Client: My target is the cobalamin biosynthesis protein CbiX from Betaproteobacteria.

Target sequence: MPTQHAFILFAHGARDPQWALPFRQLAESLSLRRPDCLVRLAFLELMTPSLADCVDALCADGVTEIQIVPAFMATGAHLRRDLPELVEALQLRHPGISLHVSTALGEALPVQHAMADWIAGLCVQATASSSDAIGQTSAKAANTG

Starting minibinder: QYDLTAAFLDYVLVSILNFIIELRDNGGRGRAELERKLRRQLRKMAKSFERMMREMEAEEAAQ

The predicted pose of the binder on its target:
Amino acid sequence: MPTQHAFILFAHGARDPQWALPFRQLAESLSLRRPDCLVRLAFLELMTPSLADCVDALCADGVTEIQIVPAFMATGAHLRRDLPELVEALQLRHPGISLHVSTALGEALPVQHAMADWIAGLCVQATASSSDAIGQTSAKAANTG
Amino acid sequence: QYDLTAAFLDYVLVSILNFIIELRDNGGRGRAELERKLRRQLRKMAKSFERMMREMEAEEAAQ
Repeated sequence: MPTQHAFILFAHGARDPQWALPFRQLAESLSLRRPDCLVRLAFLELMTPSLADCVDALCADGVTEIQIVPAFMATGAHLRRDLPELVEALQLRHPGISLHVSTALGEALPVQHAMADWIAGLCVQATASSSDAIGQTSAKAANTG
Repeated sequence: QYDLTAAFLDYVLVSILNFIIELRDNGGRGRAELERKLRRQLRKMAKSFERMMREMEAEEAAQ
């Protein structure tokens, strides 16, 4: 059955194609978590596909629901205005689809909470059956999730 | 206007998130191997970032 929902991870792009590697890995992780959806990677500049190319291709494949996820630490003020305008133009080009933009990945509360939770857990290692001695004899404390 | 620093910070963010995802998926096991993978990725990125900064400076100086 054709998939009707897609995520587009949207990244800045770079001249060096190796810069795409962590975004491809994240896209793969998302695909494993949502096998019911298509997952694609698109770039603002310097790399292909562009966001517009990616949306056009998904629509040609019969996708009707698209969630754009900016894979940014934060959305800058200039792009904060320009991205909605770009998305509006794409929506007009594809009037039969639902096209949405999420908050930037680094601004999402669950992402921020995951980082804070990891940091907070570091203090727990100091209390139980061993101490952090200068000799580092209790090296396993860092392996607890 | 292209913002190389923003692109670098996004790369670091997503690299750390991938590390956290993989560690959680392994039930906390294999941390040392995952840390070596993250270190390799960040080292490659730091070299690439420095090279691109030098290229941008050279292009500016050639004006």

Consultant: None of these binders has been made or tested; all structures and binding effects are predictions.

Client: Is it correct that the N18E variant outperforms the starting design?

Consultant: No, it is predicted to underperform, so the start remains our baseline. Binder N18, in helix 1, hydrogen bonds to the backbone of target P22. Glutamate bonds to target S29 and the L26 backbone instead, while hydrogen bonds elsewhere to target H12 and Q25 disappear. The longer side chain may shift the helix.

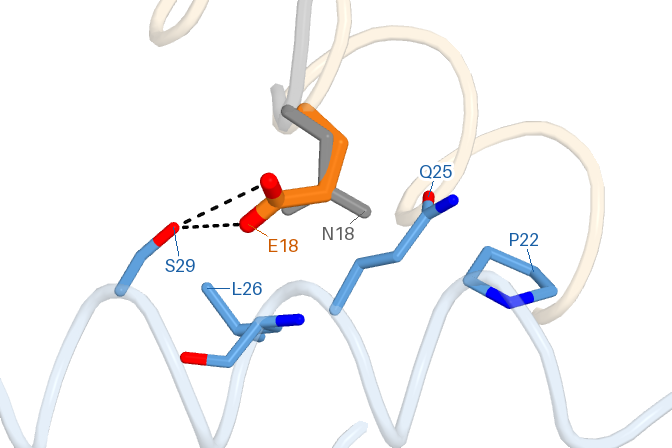
N18E, with the old side chain gray, the new one orange, and target P22, Q25, L26 and S29 blue. Throughout, dashed lines are the polar contacts of just the one model drawn; the text counts only contacts that most of the models share.

Client: What do Y2F, D10S, K37E and E59D together do to affinity?

Consultant: They sharply reduce predicted affinity. Without its hydroxyl, binder residue 2 loses a hydrogen bond to the target's G13 backbone. Serine gives up binder D10's bonds to target H12 and M73, and the shorter D59 loses the salt bridge to target R15. No substitution can be blamed individually.

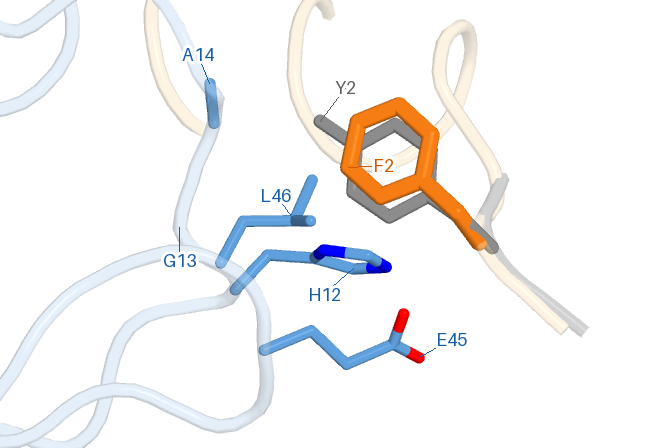
Y2F beside target H12, G13, E45 and L46.

Client: Does combining D10F, L13V, I21H and S48Y compromise binding?

Consultant: Yes, severely, by prediction. No reliable pose emerges, so the new contacts are unknown. Replacing binder D10 and S48, both hydrogen bonded to the target, with bulky rings may contribute.

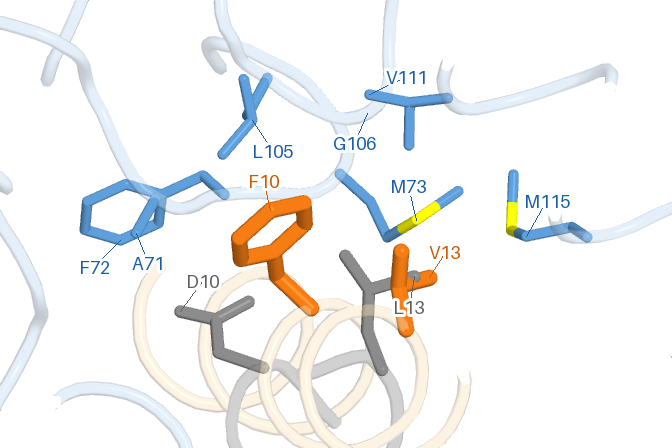
D10F and L13V with target F72, M73, L105 and V111.

Client: Does S15W outperform the baseline?

Consultant: No, its computed binding is weaker. Binder S15 only grazes target P22, whereas tryptophan rests against target L21 and P22. However, contacts elsewhere with target L105 and Q25 are lost, perhaps because the ring changes how helix 1 sits.

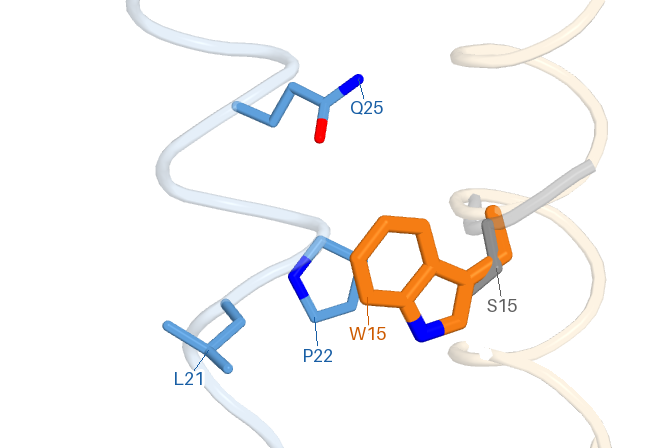
S15W near target L21, P22 and Q25.

Client: What does D10W alone do to affinity?

Consultant: It lowers predicted affinity. Tryptophan bonds to the target's A71 backbone and reaches L105 and G106, but gives up the hydrogen bonds to target H12 and the M73 backbone. Extra packing apparently cannot replace aspartate's polar fit.

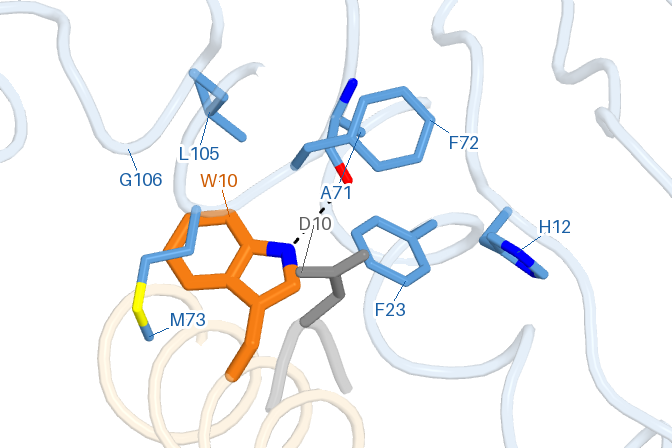
D10W among target H12, A71, F72, M73 and L105.

Client: Does L13F compromise binding?

Consultant: No, it is a predicted improvement and joins the baseline. In helix 1, leucine lies against target M73; phenylalanine keeps that contact and extends to target L105, G106, V111 and M115. The larger ring seems to fill a hydrophobic pocket.

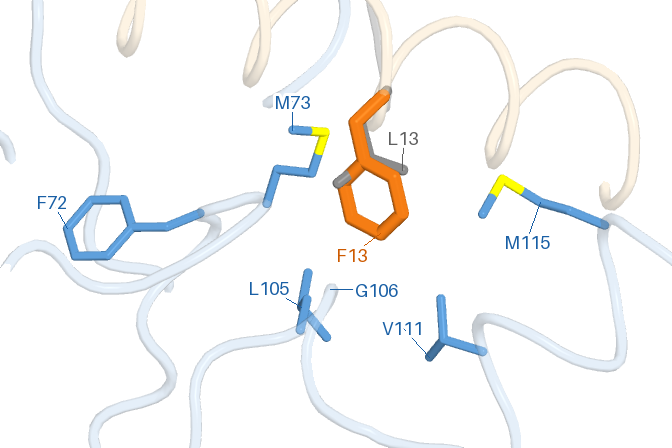
L13F with target M73, L105, G106, V111 and M115.

Client: Is it fair to say I20R beats this baseline?

Consultant: No, it is expected to bind far more weakly. Binder I20 has no stable target contact, and arginine only brushes target A114, M115 and W118. Placing an unpaired charge beside that nonpolar patch is a plausible cost.

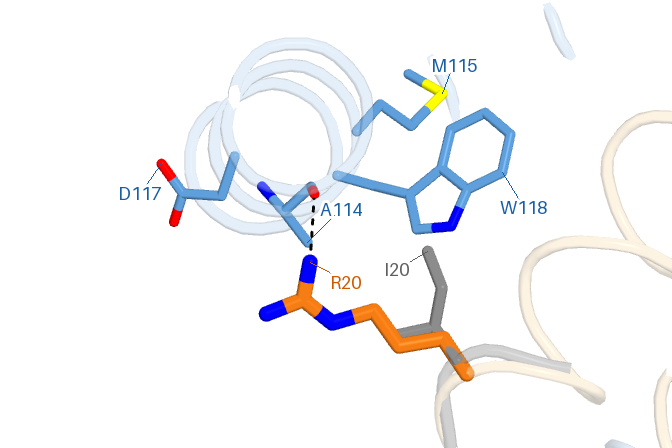
I20R near target A114, M115, D117 and W118.

Client: How does F19A affect affinity?

Consultant: It raises predicted affinity and is carried forward. Binder F19 makes no lasting target contact, yet alanine nestles against target W118. Binder I20 now meets target A114, and binder R31 packs against W118 and bonds to its backbone. Removing bulk probably allows a closer approach.

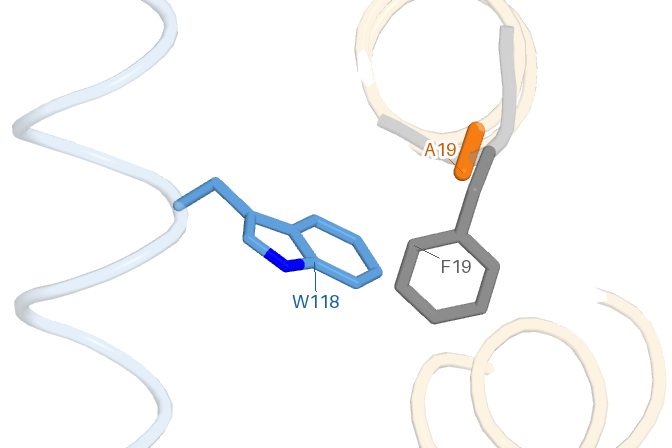
F19A beside target W118.

Client: Do F13M, S15A, L17P and E59D together weaken binding?

Consultant: Yes, predicted binding falls steeply, with no dependable pose. The variant removes binder F13's ring, shortens the salt bridge partner of target R15, and puts a potentially helix-breaking proline where binder L17 meets target L26. Any of these could matter.

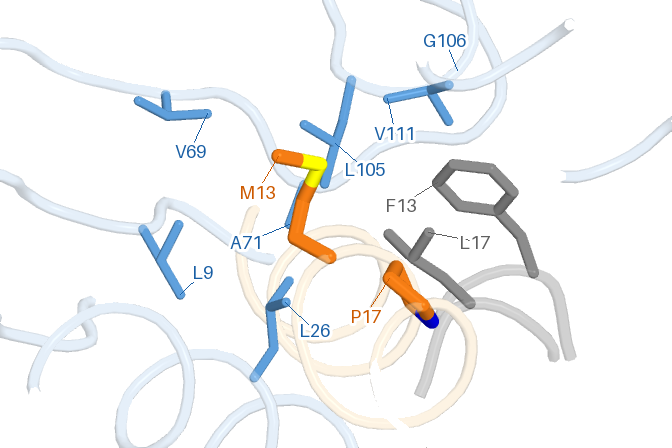
F13M and L17P, laid onto the earlier design's pose, near target L26, L105 and V111.

Client: Does M52Q outperform the baseline?

Consultant: No, modelled binding is on par, so it is not kept. In helix 2, methionine touches target D16, while glutamine touches target W19, apparently an even trade.

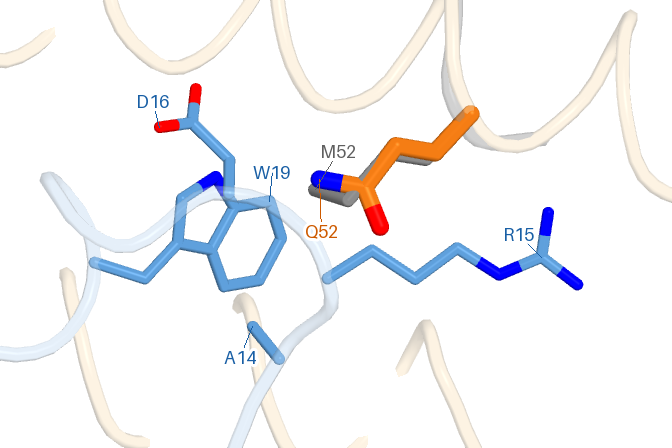
M52Q with target A14, R15, D16 and W19.

Client: What does R24K do to affinity?

Consultant: It leaves predicted affinity about the same, and the baseline stands. Binder R24 sits near the like charge of target R33. Lysine stays positive and finds no steady partner.

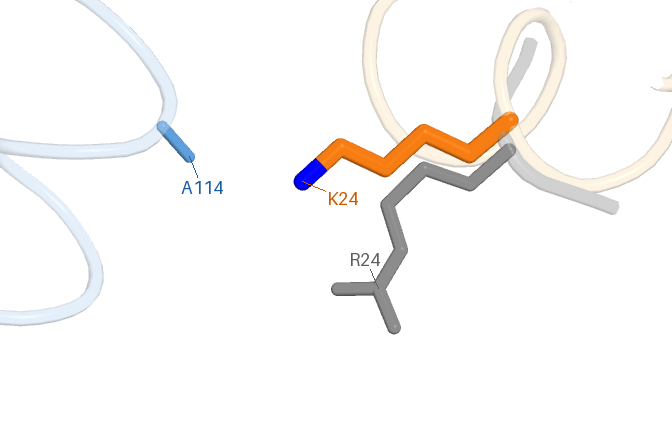
R24K near target A114.

Client: Does L9A compromise binding?

Consultant: No, it is predicted to match the baseline, which stays unchanged. Binder L9 leans on target M73 and alanine hardly reaches it, suggesting that this contact contributes little.

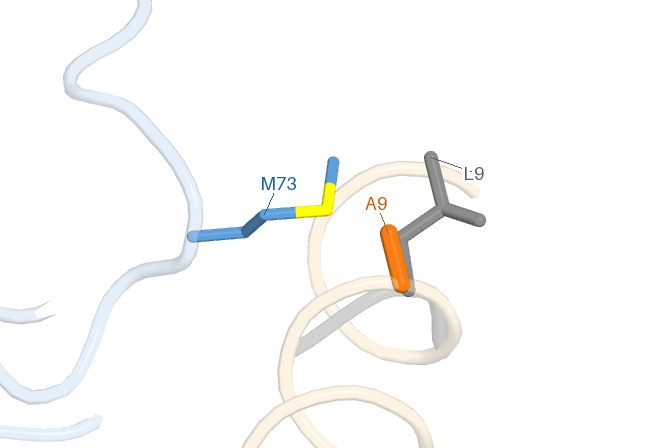
L9A beside target M73.

Client: Is M45A a better binder than the baseline?

Consultant: No, computed binding is comparable, and it is not adopted. Alanine gives up most of methionine's packing against target Q18 and W19. Gains elsewhere, including a salt bridge from binder R24 to target D117, may compensate.

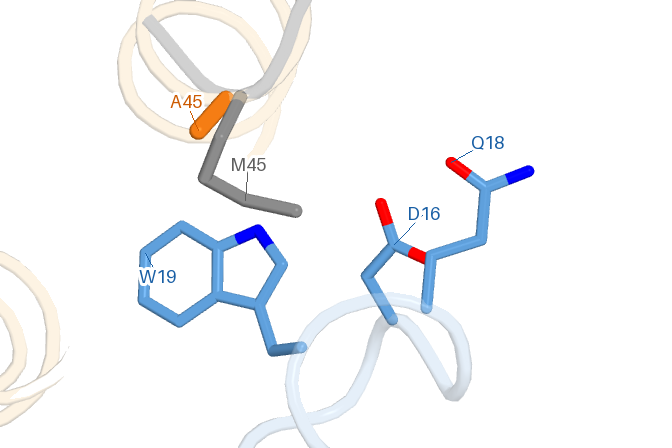
M45A with target D16, Q18 and W19.

Client: What happens to affinity with L9A, Q41P, M45G and M52Q combined?

Consultant: Predicted affinity rises, and all four enter the baseline. The new residues touch the target lightly at most, but binder S48 gains packing and a hydrogen bond with target W19, and binder R51 pairs with target D16. Proline and glycine might let helix 2 resettle, though neither is isolated, and the other two substitutions are neutral alone.

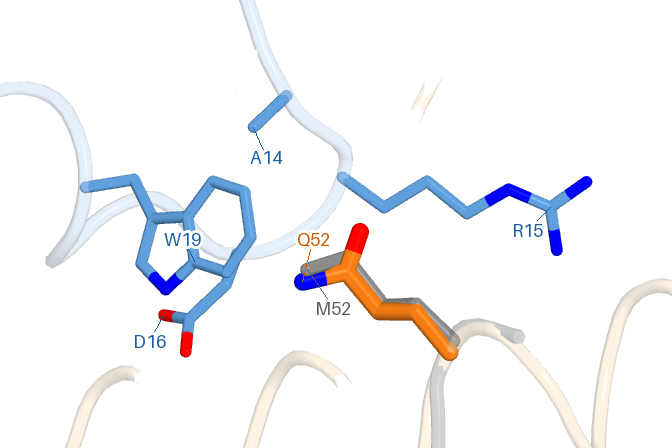
M52Q beside target A14, R15, D16 and W19.

Client: Does D25A weaken binding?

Consultant: No, predicted binding holds level, and the baseline keeps D25. Alanine removes a salt bridge to target R33, so that pairing appears dispensable.

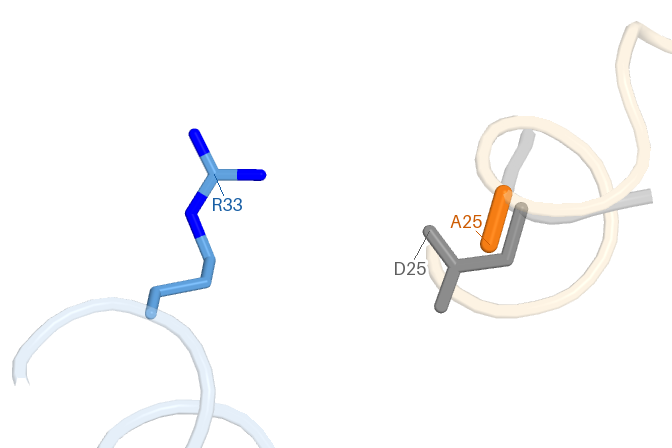
D25A near target R33.

Client: Does a variant with D10W, E22S, R31Y and K44L outperform the baseline?

Consultant: No, it is predicted to fall far short, without a trustworthy pose. D10W is already unfavorable alone, and replacing binder R31 may disturb the hold on target W118, but their shares are unknown.

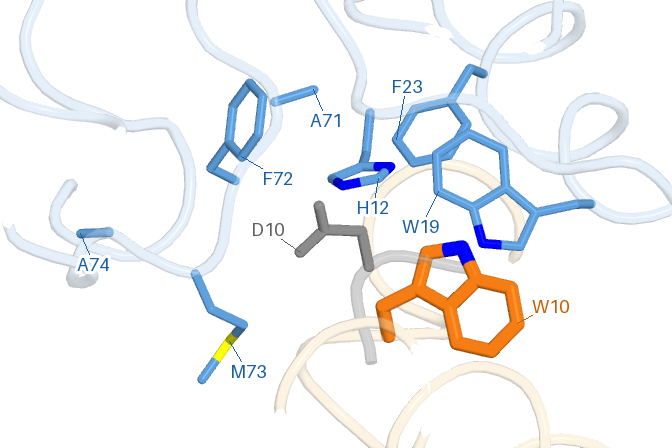
D10W with target H12, F23, F72 and M73.

Client: What do D25E, R31E, G45Q and Q52E do to affinity?

Consultant: They greatly reduce modelled affinity. Binder E25 keeps the bridge to target R33, and binder Q45 bonds to target D16. However, glutamate at 31 cannot donate arginine's hydrogen bond to the target's W118 backbone, and binder D10 loses its bond to target H12. Those losses may outweigh the gain, though no single cause is isolated.

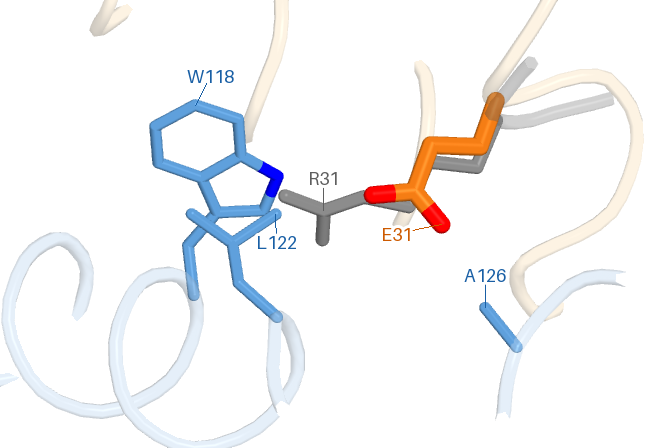
R31E, with the old binder laid onto the new pose, near target W118, L122 and A126.

Client: Which design is best overall?

Consultant: The one carrying L9A, L13F, F19A, Q41P, M45G and M52Q. It is predicted to bind far better than the start, with a confidently modelled interface.

Final sequence: QYDLTAAFADYVFVSILNAIIELRDNGGRGRAELERKLRRPLRKGAKSFERQMREMEAEEAAQ

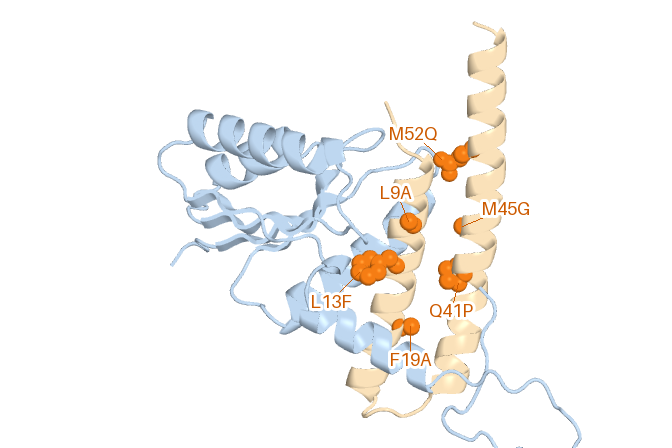
The final complex, with the target pale blue, the binder pale orange, and side chains that differ from the start as orange spheres.

Client: So what does this target want from a binder?

Consultant: The predictions favor a largely hydrophobic face on helix 1 with short polar anchors. Binder F13 fills the pocket around target M73, L105 and M115, while binder V14 and L17 cover target L26. Aspartate at binder position 10 bonds to target H12 and the M73 backbone, and asparagine at 18 to the target's P22 backbone.

Around target W118, they favor a small residue at binder position 19, a nonpolar one at 20 and probably arginine at 31. Target W19 is surrounded by binder L4, A7, F8, Y11, S48 and F49. Nearby, binder R51 pairs with target D16, and binder E55 and E59 with target R15, although these contacts are not probed singly.

Binder positions 9, 24, 25, 45 and 52 tolerate the single substitutions tried. The predictions argue against replacing D10, putting tryptophan at 15, or introducing glutamate at 18 or arginine at 20.